User: How can a small protein grip a β-sheet, where greasy side chains sit among charged ones and the edge strand offers backbone groups that could just as well hydrogen-bond to water? My target is a bacterial cupin domain-containing protein, and the design is an 87-residue minibinder.

Target: MISRKVVSGEREMLVQVYLKKGAMIPKHAHESEQMTYVLQGRVKFLVAGDEVLVSEGEVLVIPSGVEHQAEVLDDTFEIDFFSPARHDWLGAKLTRDDSNETATT

Starting design: GEFLFSEEEVKELKKEAKKLAEERAKKTGKKYIAAVLLFEDEDKPIISLFEVEGNKLVLVTDKEELDKALLEAFKKNKGVKLFLVEV

Backbone model:
Amino acid sequence: MISRKVVSGEREMLVQVYLKKGAMIPKHAHESEQMTYVLQGRVKFLVAGDEVLVSEGEVLVIPSGVEHQAEVLDDTFEIDFFSPARHDWLGAKLTRDDSNETATT
Amino acid sequence: GEFLFSEEEVKELKKEAKKLAEERAKKTGKKYIAAVLLFEDEDKPIISLFEVEGNKLVLVTDKEELDKALLEAFKKNKGVKLFLVEV
């Protein structure tokens, strides 16, 4: 299970992400530079094929356009910072509960 | 809501953050990046320091303060501005 809340400014986007142990984030890339701060938990990233283990109190920097994927090793709470804001999410009018099964409108 | 810091005040916060990172680097011999965080409708900024370890940044300042502020901002749907300051 992956749960997200989004706060966006003009130039930056912050995303609060809750990840269940065993969740997989498939390989992808985006123009925005990403900084992932793990508040609690542990995530194994592959960044351009290189393994990086990111634990609580650590930030991973993923440069613009660099392919990455992730495997969630423990229940994880992270904040992802994107600069510039992710264009693929702006047109959808970001909600704070995009994982909410009860969203009816 | 609104951010309570002028452009001039932000510049001063960045200078302060840079100075703190430089002082720590001088004392420890390690590399740091400072972050200035501003929160919508809050007059208290947060300055965090991270030690640079290859492709990771490791928080070396108060984690509980940082985590509490970030979680509260999301809980209350408050905007956050982040400024990185390299040394």
């Amino acid at each position: 299970m992956i749960s997200r809340k989004v706060v966006s400014g003009e130039r930056e986007m912050l995303v609060q992400v809750y990840l269940k142990k065993g969740a997989m984030i498939p390989k992808h890339a985006h123009e925005s530079e990403q900084m992932t701060y793990v508040l609690q938990g542990r995530v194994k990233f592959l960044v351009a094929g290189d393994e990086v283990l990111v634990s609580e109190g650590e930030v991973l920097v993923i440069p613009s356009g660099v392919e990455h994927q992730a495997e969630v090793l423990d229940d994880t709470f992270e904040i992802d910072f994107f600069s510039p804001a992710r264009h693929d999410w702006l047109g959808a009018k970001l909600t704070r509960d995009d994982s909410n099964e009860t969203a009816t409108t | 809501g609104e951010f309570l810091f002028s452009e001039e005040e932000v510049k001063e916060l960045k200078k302060e953050a840079k100075k703190l990172a430089e002082e720590r680097a001088k004392k420890t011999g390690k590399k740091y990046i400072a972050a200035v965080l501003l929160f919508e409708d809050e007059d208290k900024p947060i300055i965090s320091l991270f030690e640079v370890e290859g492709n990771k940044l490791v928080l070396v300042t108060d984690k509980e303060e940082l985590d509490k502020a970030l979680l509260e901002a999301f809980k209350k749907n408050k905007g956050v501005k982040l400024f990185l300051v390299e040394v």

Advisor: In the starting model, the binder's third strand pairs with the target's edge, binder L57 with target V59 and binder L59 with target G57. The second helix lies across the sheet, over target L14, Y37, L39, F77 and I79. All structures and binding effects here are computed, and however plausible, none is a measurement.

User: What does A35L do, in the binder's first strand?

Advisor: It is predicted to improve binding. Alanine makes no steady contact, whereas leucine just reaches target M35, perhaps adding a little nonpolar burial. The backbone of binder F74 also gains a hydrogen bond to target K5. This variant becomes the working design.

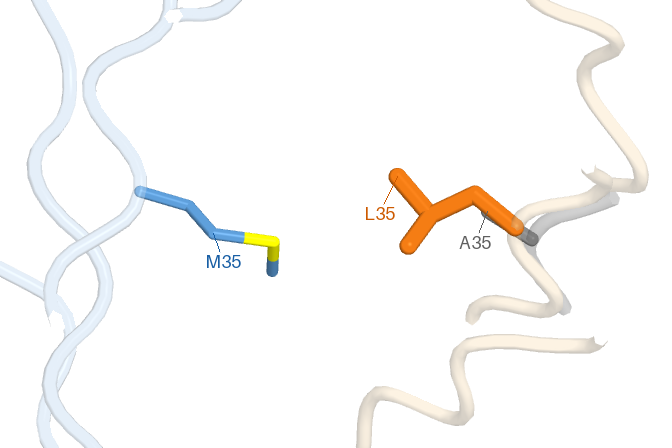
The A35L mutation beside target M35, with the old side chain gray, the new one orange and target residues blue. Each close-up shows one of several predicted models, with close polar atoms joined by dashes; the description keeps to bonds found in a majority of the models.

User: And F74M, in the second helix?

Advisor: Predicted affinity is essentially unchanged. Methionine still lies against target V7, L14, V15 and Q16 and keeps the backbone bond to K5, though it loses the packing against K5 and I79. A flexible nonpolar chain can apparently stand in for the ring. The working design keeps F74.

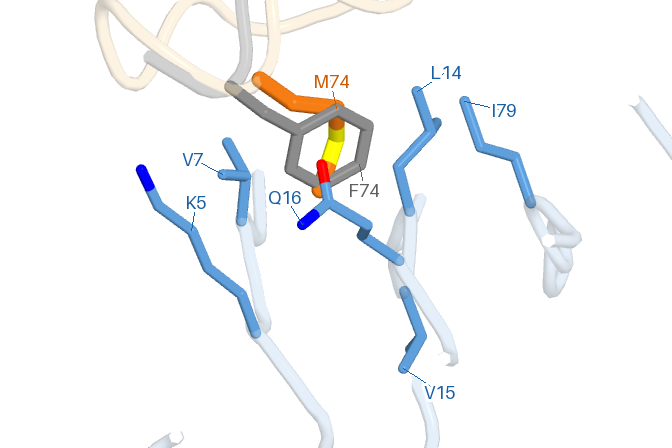
F74M with target K5, V7, L14, V15, Q16 and I79.

User: What about F50R with K56F?

Advisor: The pair is computed to be strongly unfavorable, and no reliable bound arrangement emerges. Binder F50 normally rests on target V59, while binder K56 forms a salt bridge with target E58 and a hydrogen bond to the target's L53 backbone. Charging a greasy contact and stripping the charge from a polar one could each be costly.

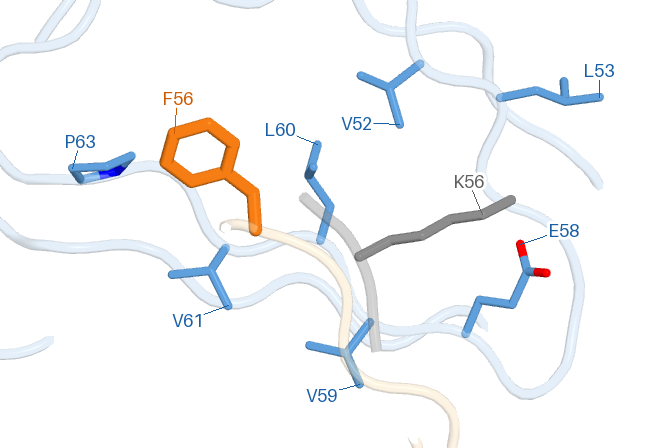
K56F, superimposed on the earlier design's pose, near target V52, L53, E58 and V59.

User: How do N55V, L70R, F74N and N77L fare together?

Advisor: Predicted affinity is far lower, with no dependable docking. In the working design, binder L70 covers target Y37, I79 and F81, and binder F74 covers the patch around target L14. Polar replacements probably suit these surfaces poorly, but the loop mutations near target V52 and R96 may contribute too.

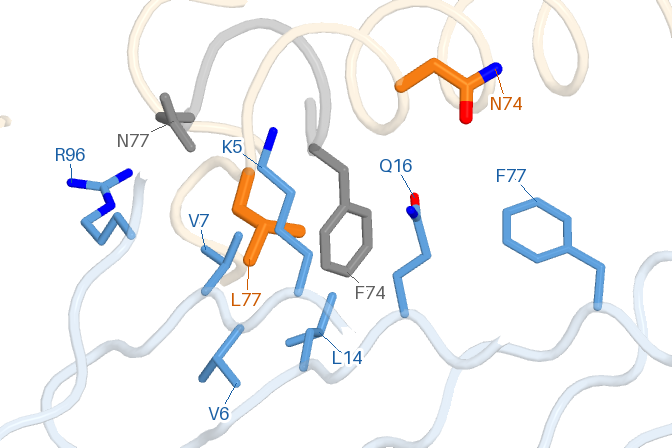
F74N and N77L, overlaid on the earlier pose, with target K5, V7, L14, Q16 and R96.

User: What happens with K56R alone, in the third strand?

Advisor: It is predicted to impair binding severely. Arginine keeps the salt bridge to target E58 and leans on target V52, but the hydrogen bond to the target's L53 backbone disappears. Lysine's compact tip may satisfy both partners in a way that the broad, flat guanidinium group cannot.

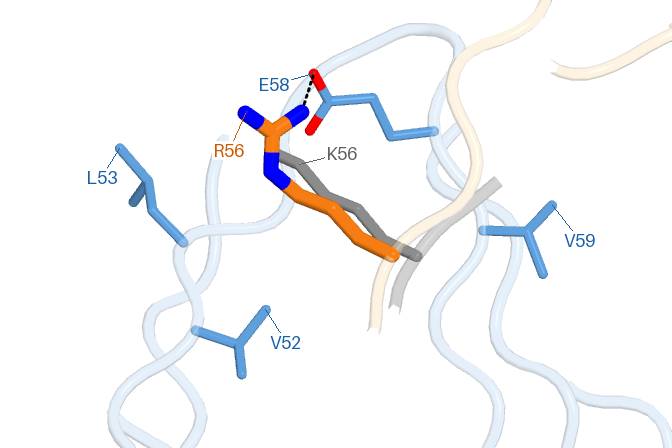
K56R among target V52, L53, E58 and V59.

User: Take L35M, L59K, K63I and F74D.

Advisor: This set is computed to be highly unfavorable, leaving the binder's placement uncertain. Isoleucine cannot reproduce the side-chain hydrogen bond from binder K63 to the target's L39 backbone, and aspartate would bring charge against target V7 and L14. Binder L59 pairs through its backbone, which lysine could in principle also do. No single mutation can be blamed.

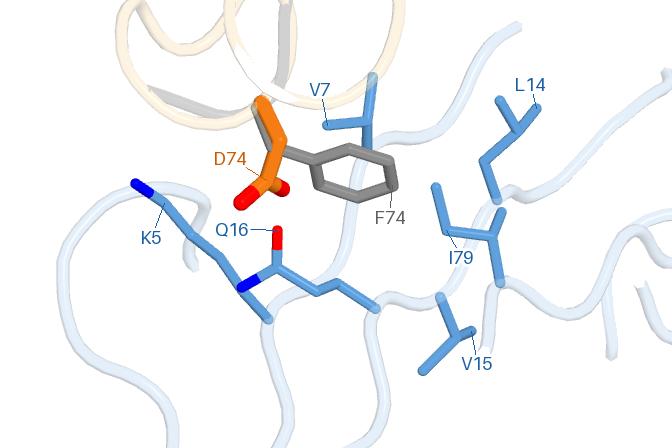
F74D, placed on the earlier pose, with target K5, V7, L14 and I79.

User: What do L70E and N77T do?

Advisor: They lower predicted affinity sharply, and no trustworthy complex forms. Binder N77 only grazes target R96 and D97, so the likelier cause is binder position 70, where a carboxylate would have to shed water to sit on target Y37, I79 and F81.

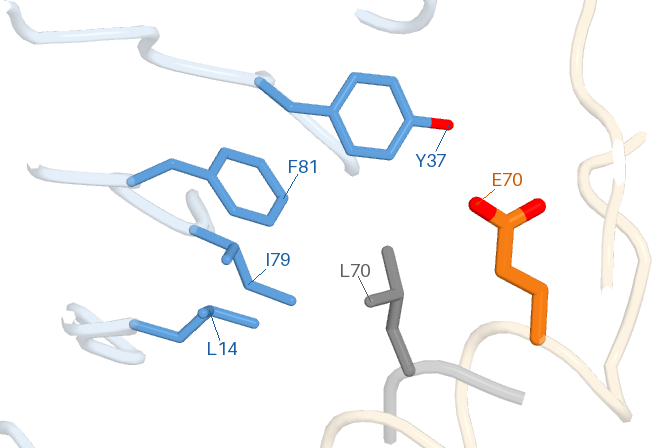
L70E, set on the earlier pose, facing target L14, Y37, I79 and F81.

User: How about R24E, E72D, F74M and G79A?

Advisor: Predicted affinity is higher. Binder positions 24 and 72 make no steady target contact before or after. M74 nestles against target K5, V7, L14 and Q16, and A79 brushes target V7, S8 and G9, where glycine brushed V7 and R96. Binder N77 gains a hydrogen bond to target K5, and binder V58 meets target E58.

F74M was neutral alone, so the gain presumably comes from the others or from the combination. All four mutations enter the working design.

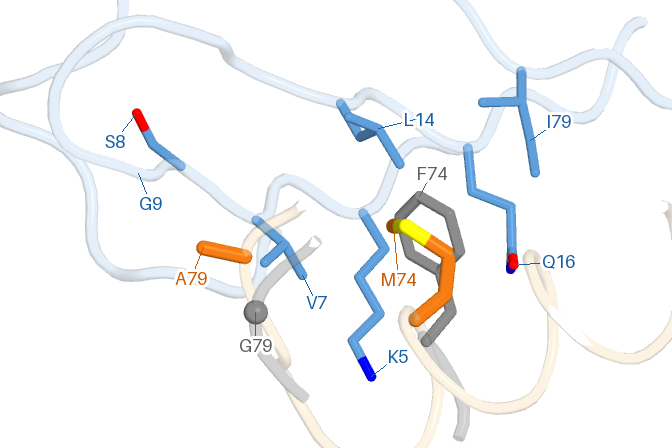
F74M and G79A with target K5, V7, S8, G9, L14 and Q16.

User: What follows from L59Y, L70M, K78G and V80M?

Advisor: Binding is predicted to be greatly impaired, with no well-defined pose. Binder L70 and V80, which sits on target L14, both stay nonpolar, so shape may matter as well as greasiness. A bulky tyrosine on the pairing strand or a floppy glycine in the loop could equally be responsible.

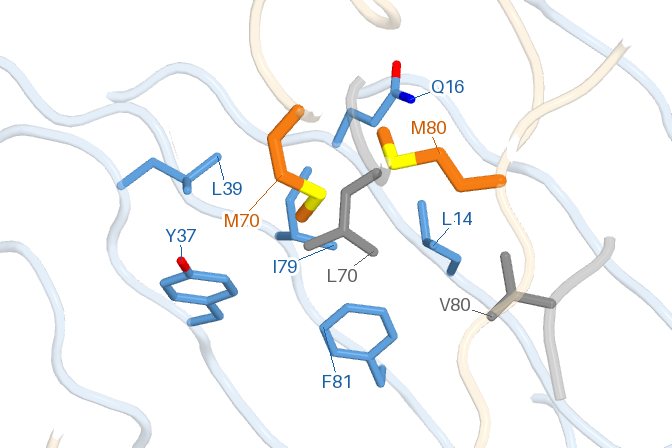
L70M and V80M with target L14, Y37, I79 and F81.

User: And K63V, L70G, L71E and A79G?

Advisor: Together they are computed to be very unfavorable, and the binder finds no convincing position. Valine lacks the hydrogen-bonding tip of K63, glycine removes the leucine covering target Y37, and glutamate replaces the leucine on target L39 and F77. Much of the helix's contact face changes at once, so the causes cannot be separated.

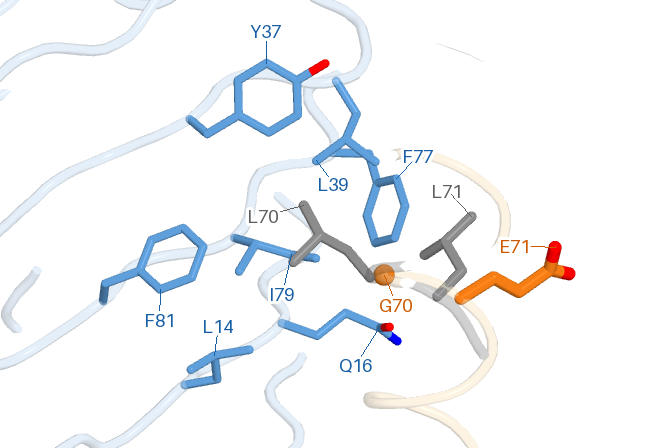
L70G and L71E, mapped onto the earlier pose, with target Y37, L39, F77, I79 and F81.

User: What is the effect of K63H, in the second helix?

Advisor: Predicted affinity drops steeply. Lysine lies along target E56 and G57 and hydrogen-bonds to the target's L39 backbone, whereas histidine loses that bond and only skims target Y37 and E56. It is probably too short for the job. New packing of binder L37 on target F81 and binder L84 on target M35 does not compensate.

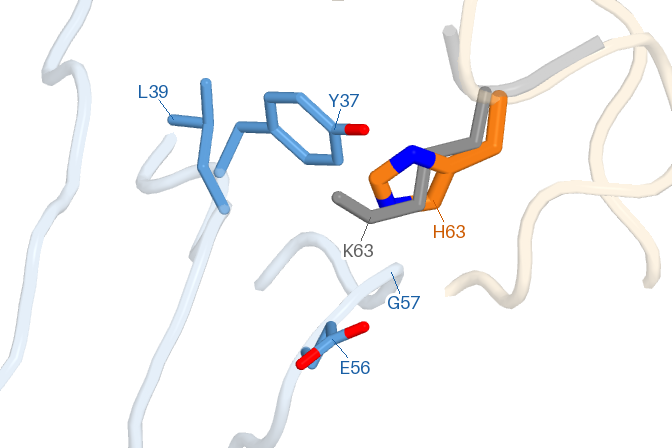
K63H near target Y37, L39, E56 and G57.

User: Consider F50Y, L57D, K75I and K81L.

Advisor: The variant is predicted to impair binding heavily, and its docking is unresolved. Binder L57 both pairs with and packs against target V59, and aspartate is poor at forming strands and at covering nonpolar surfaces. That makes it a suspect, though F50Y also borders target V59, and the two lysines lightly touch target K5 and E12.

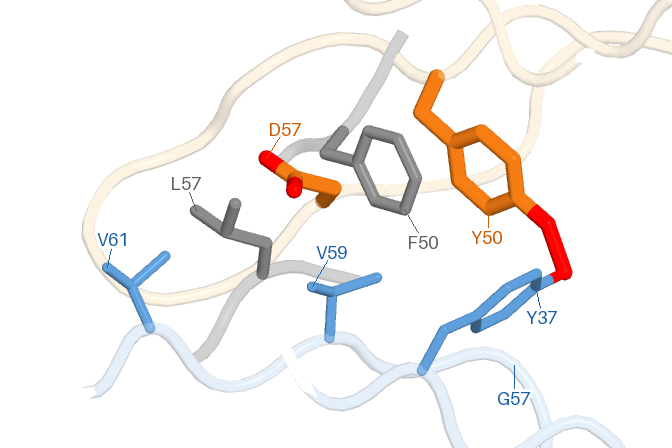
L57D and F50Y with target Y37, G57, V59 and V61.

User: What of F50K, K56R, L70I and K81R?

Advisor: Predicted affinity is much lower, with no credible bound model. K56R was already damaging alone and may be enough to explain this. The variant also puts a charge beside target V59 and a β-branched residue over target Y37, but it cannot show what those changes cost individually.

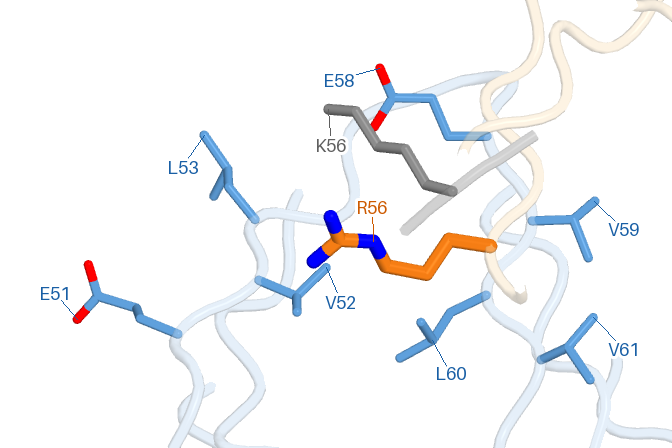
K56R with target V52, L53, E58 and V59.

User: And K81I by itself, in the fourth strand?

Advisor: It is computed to be strongly unfavorable. Lysine and isoleucine both make only glancing contact with target E12, so the contacts do not explain the size of the effect. Losing a positive charge near that glutamate is one possibility.

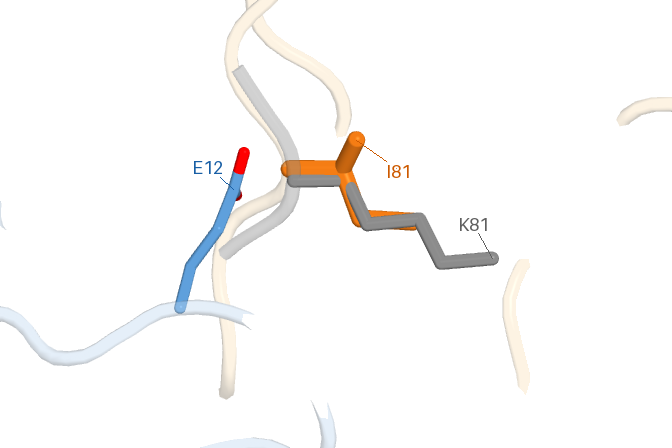
K81I beside target E12.

User: How does L71I with K81N come out?

Advisor: This pair is predicted to improve binding and joins the working design. Binder I71 keeps leucine's contacts with target L39 and F77, while binder N81 now rests against target R11. Binder L59 gains packing on target G57, and binder L82 trades target M35 for E12.

Neither mutation can take sole credit. Still, asparagine is neutral, so charge loss alone is an unlikely explanation for K81I. This position may simply prefer a polar residue.

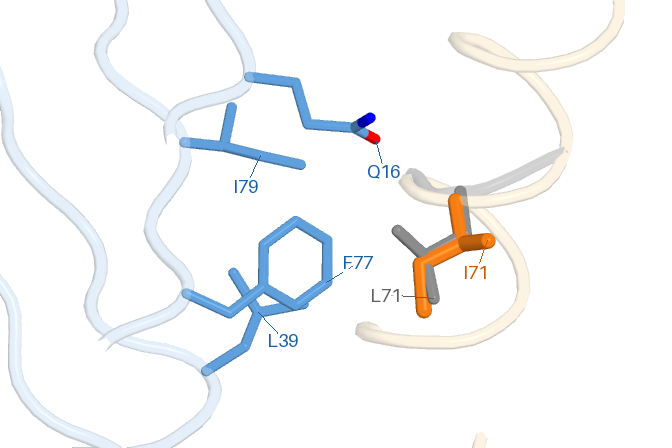
L71I with target Q16, L39, F77 and I79.

User: What about K63L and L66F?

Advisor: Predicted affinity is lower. Binder F66 sits on target Y37 as leucine did, but L63 loses the hydrogen bond to the target's L39 backbone and makes only faint contact with Y37, E56 and G57. Binder L59 also stops packing on target G57. The missing bond echoes K63H, although L66F may play a part.

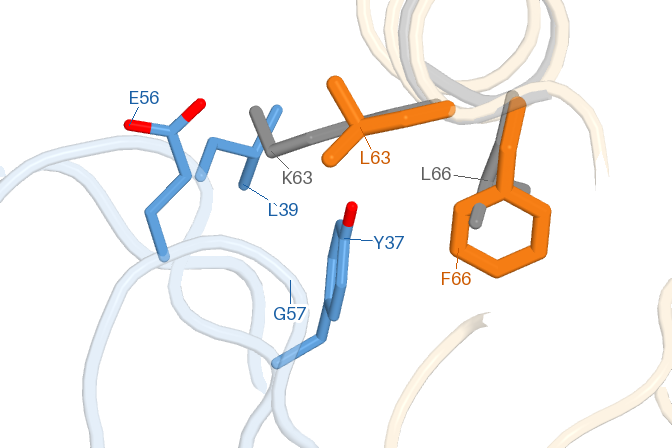
K63L and L66F with target Y37, L39, E56 and G57.

User: What do L4N and K78R do, both in loops?

Advisor: The pair is computed to be roughly neutral. Binder position 4 has no steady target contact with either residue, and R78 grazes target V7 just as lysine does. The working design stays as it is.

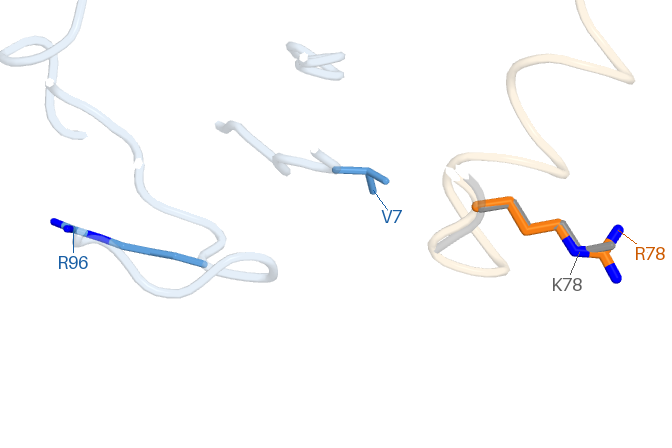
K78R, from the variant that also carries L4N, near target V7 and R96.

User: And K78R alone?

Advisor: Again, predicted affinity hardly moves, and the light touch on target V7 persists. Unlike at binder position 56, lysine and arginine seem interchangeable here, probably because neither makes a specific polar bond to the target.

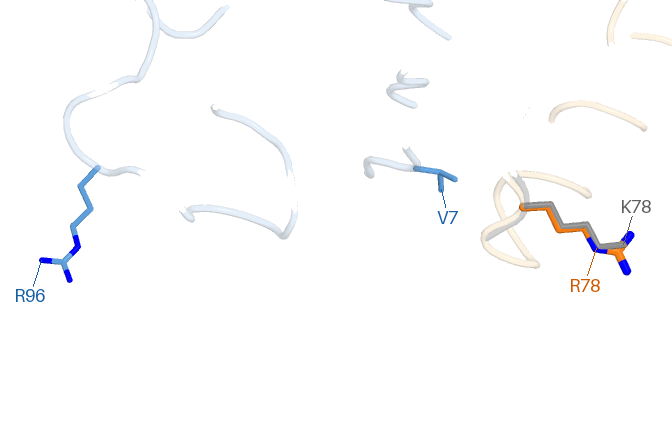
K78R alone, near target V7 and R96.

User: Which design is best overall, and what does this target want?

Advisor: The best is the working design carrying R24E, A35L, L71I, E72D, F74M, G79A and K81N. Its predicted affinity is far higher than at the start, and its interface is modelled with confidence.

Final design: GEFLFSEEEVKELKKEAKKLAEEEAKKTGKKYIALVLLFEDEDKPIISLFEVEGNKLVLVTDKEELDKALIDAMKKNKAVNLFLVEV

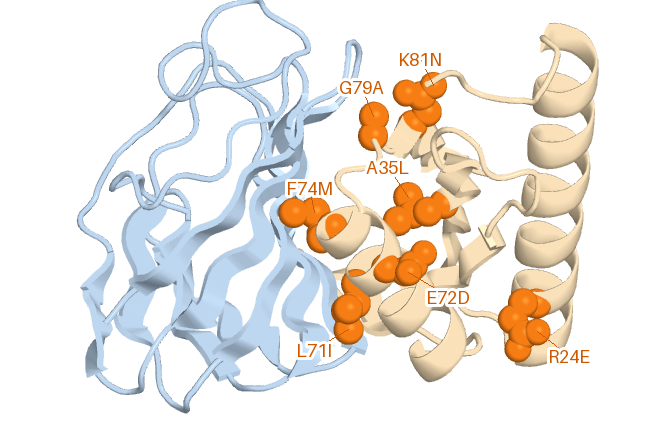
The whole final complex, with the target pale blue, the binder pale orange and the side chains that differ from the start as orange spheres.

The predictions favor a strand that pairs with target G57 and V59, flanked by two lysines that reach the target's backbone. Binder K56 bonds to target L53 while bridging to E58, and binder K63 bonds to target L39. Even arginine at 56 or histidine at 63 is disfavored.

Across the sheet, they favor nonpolar binder side chains: leucine at 70 over target Y37, I79 and F81, leucine or isoleucine at 71 over L39 and F77, methionine or phenylalanine at 74 over V7 and L14, and leucine at 35 against M35. Binder F50 and L57 cover target V59, and binder D67 hydrogen-bonds to target Y37, though none of these is varied alone.

At the rim, binder position 78 accepts lysine or arginine, while 81, near target R11 and E12, appears to suit asparagine or lysine but not isoleucine. The predictions argue for avoiding replacements of the two anchoring lysines and, on the less direct evidence of combined mutations, for keeping charge off the nonpolar contacts at binder positions 50, 57, 70, 71 and 74.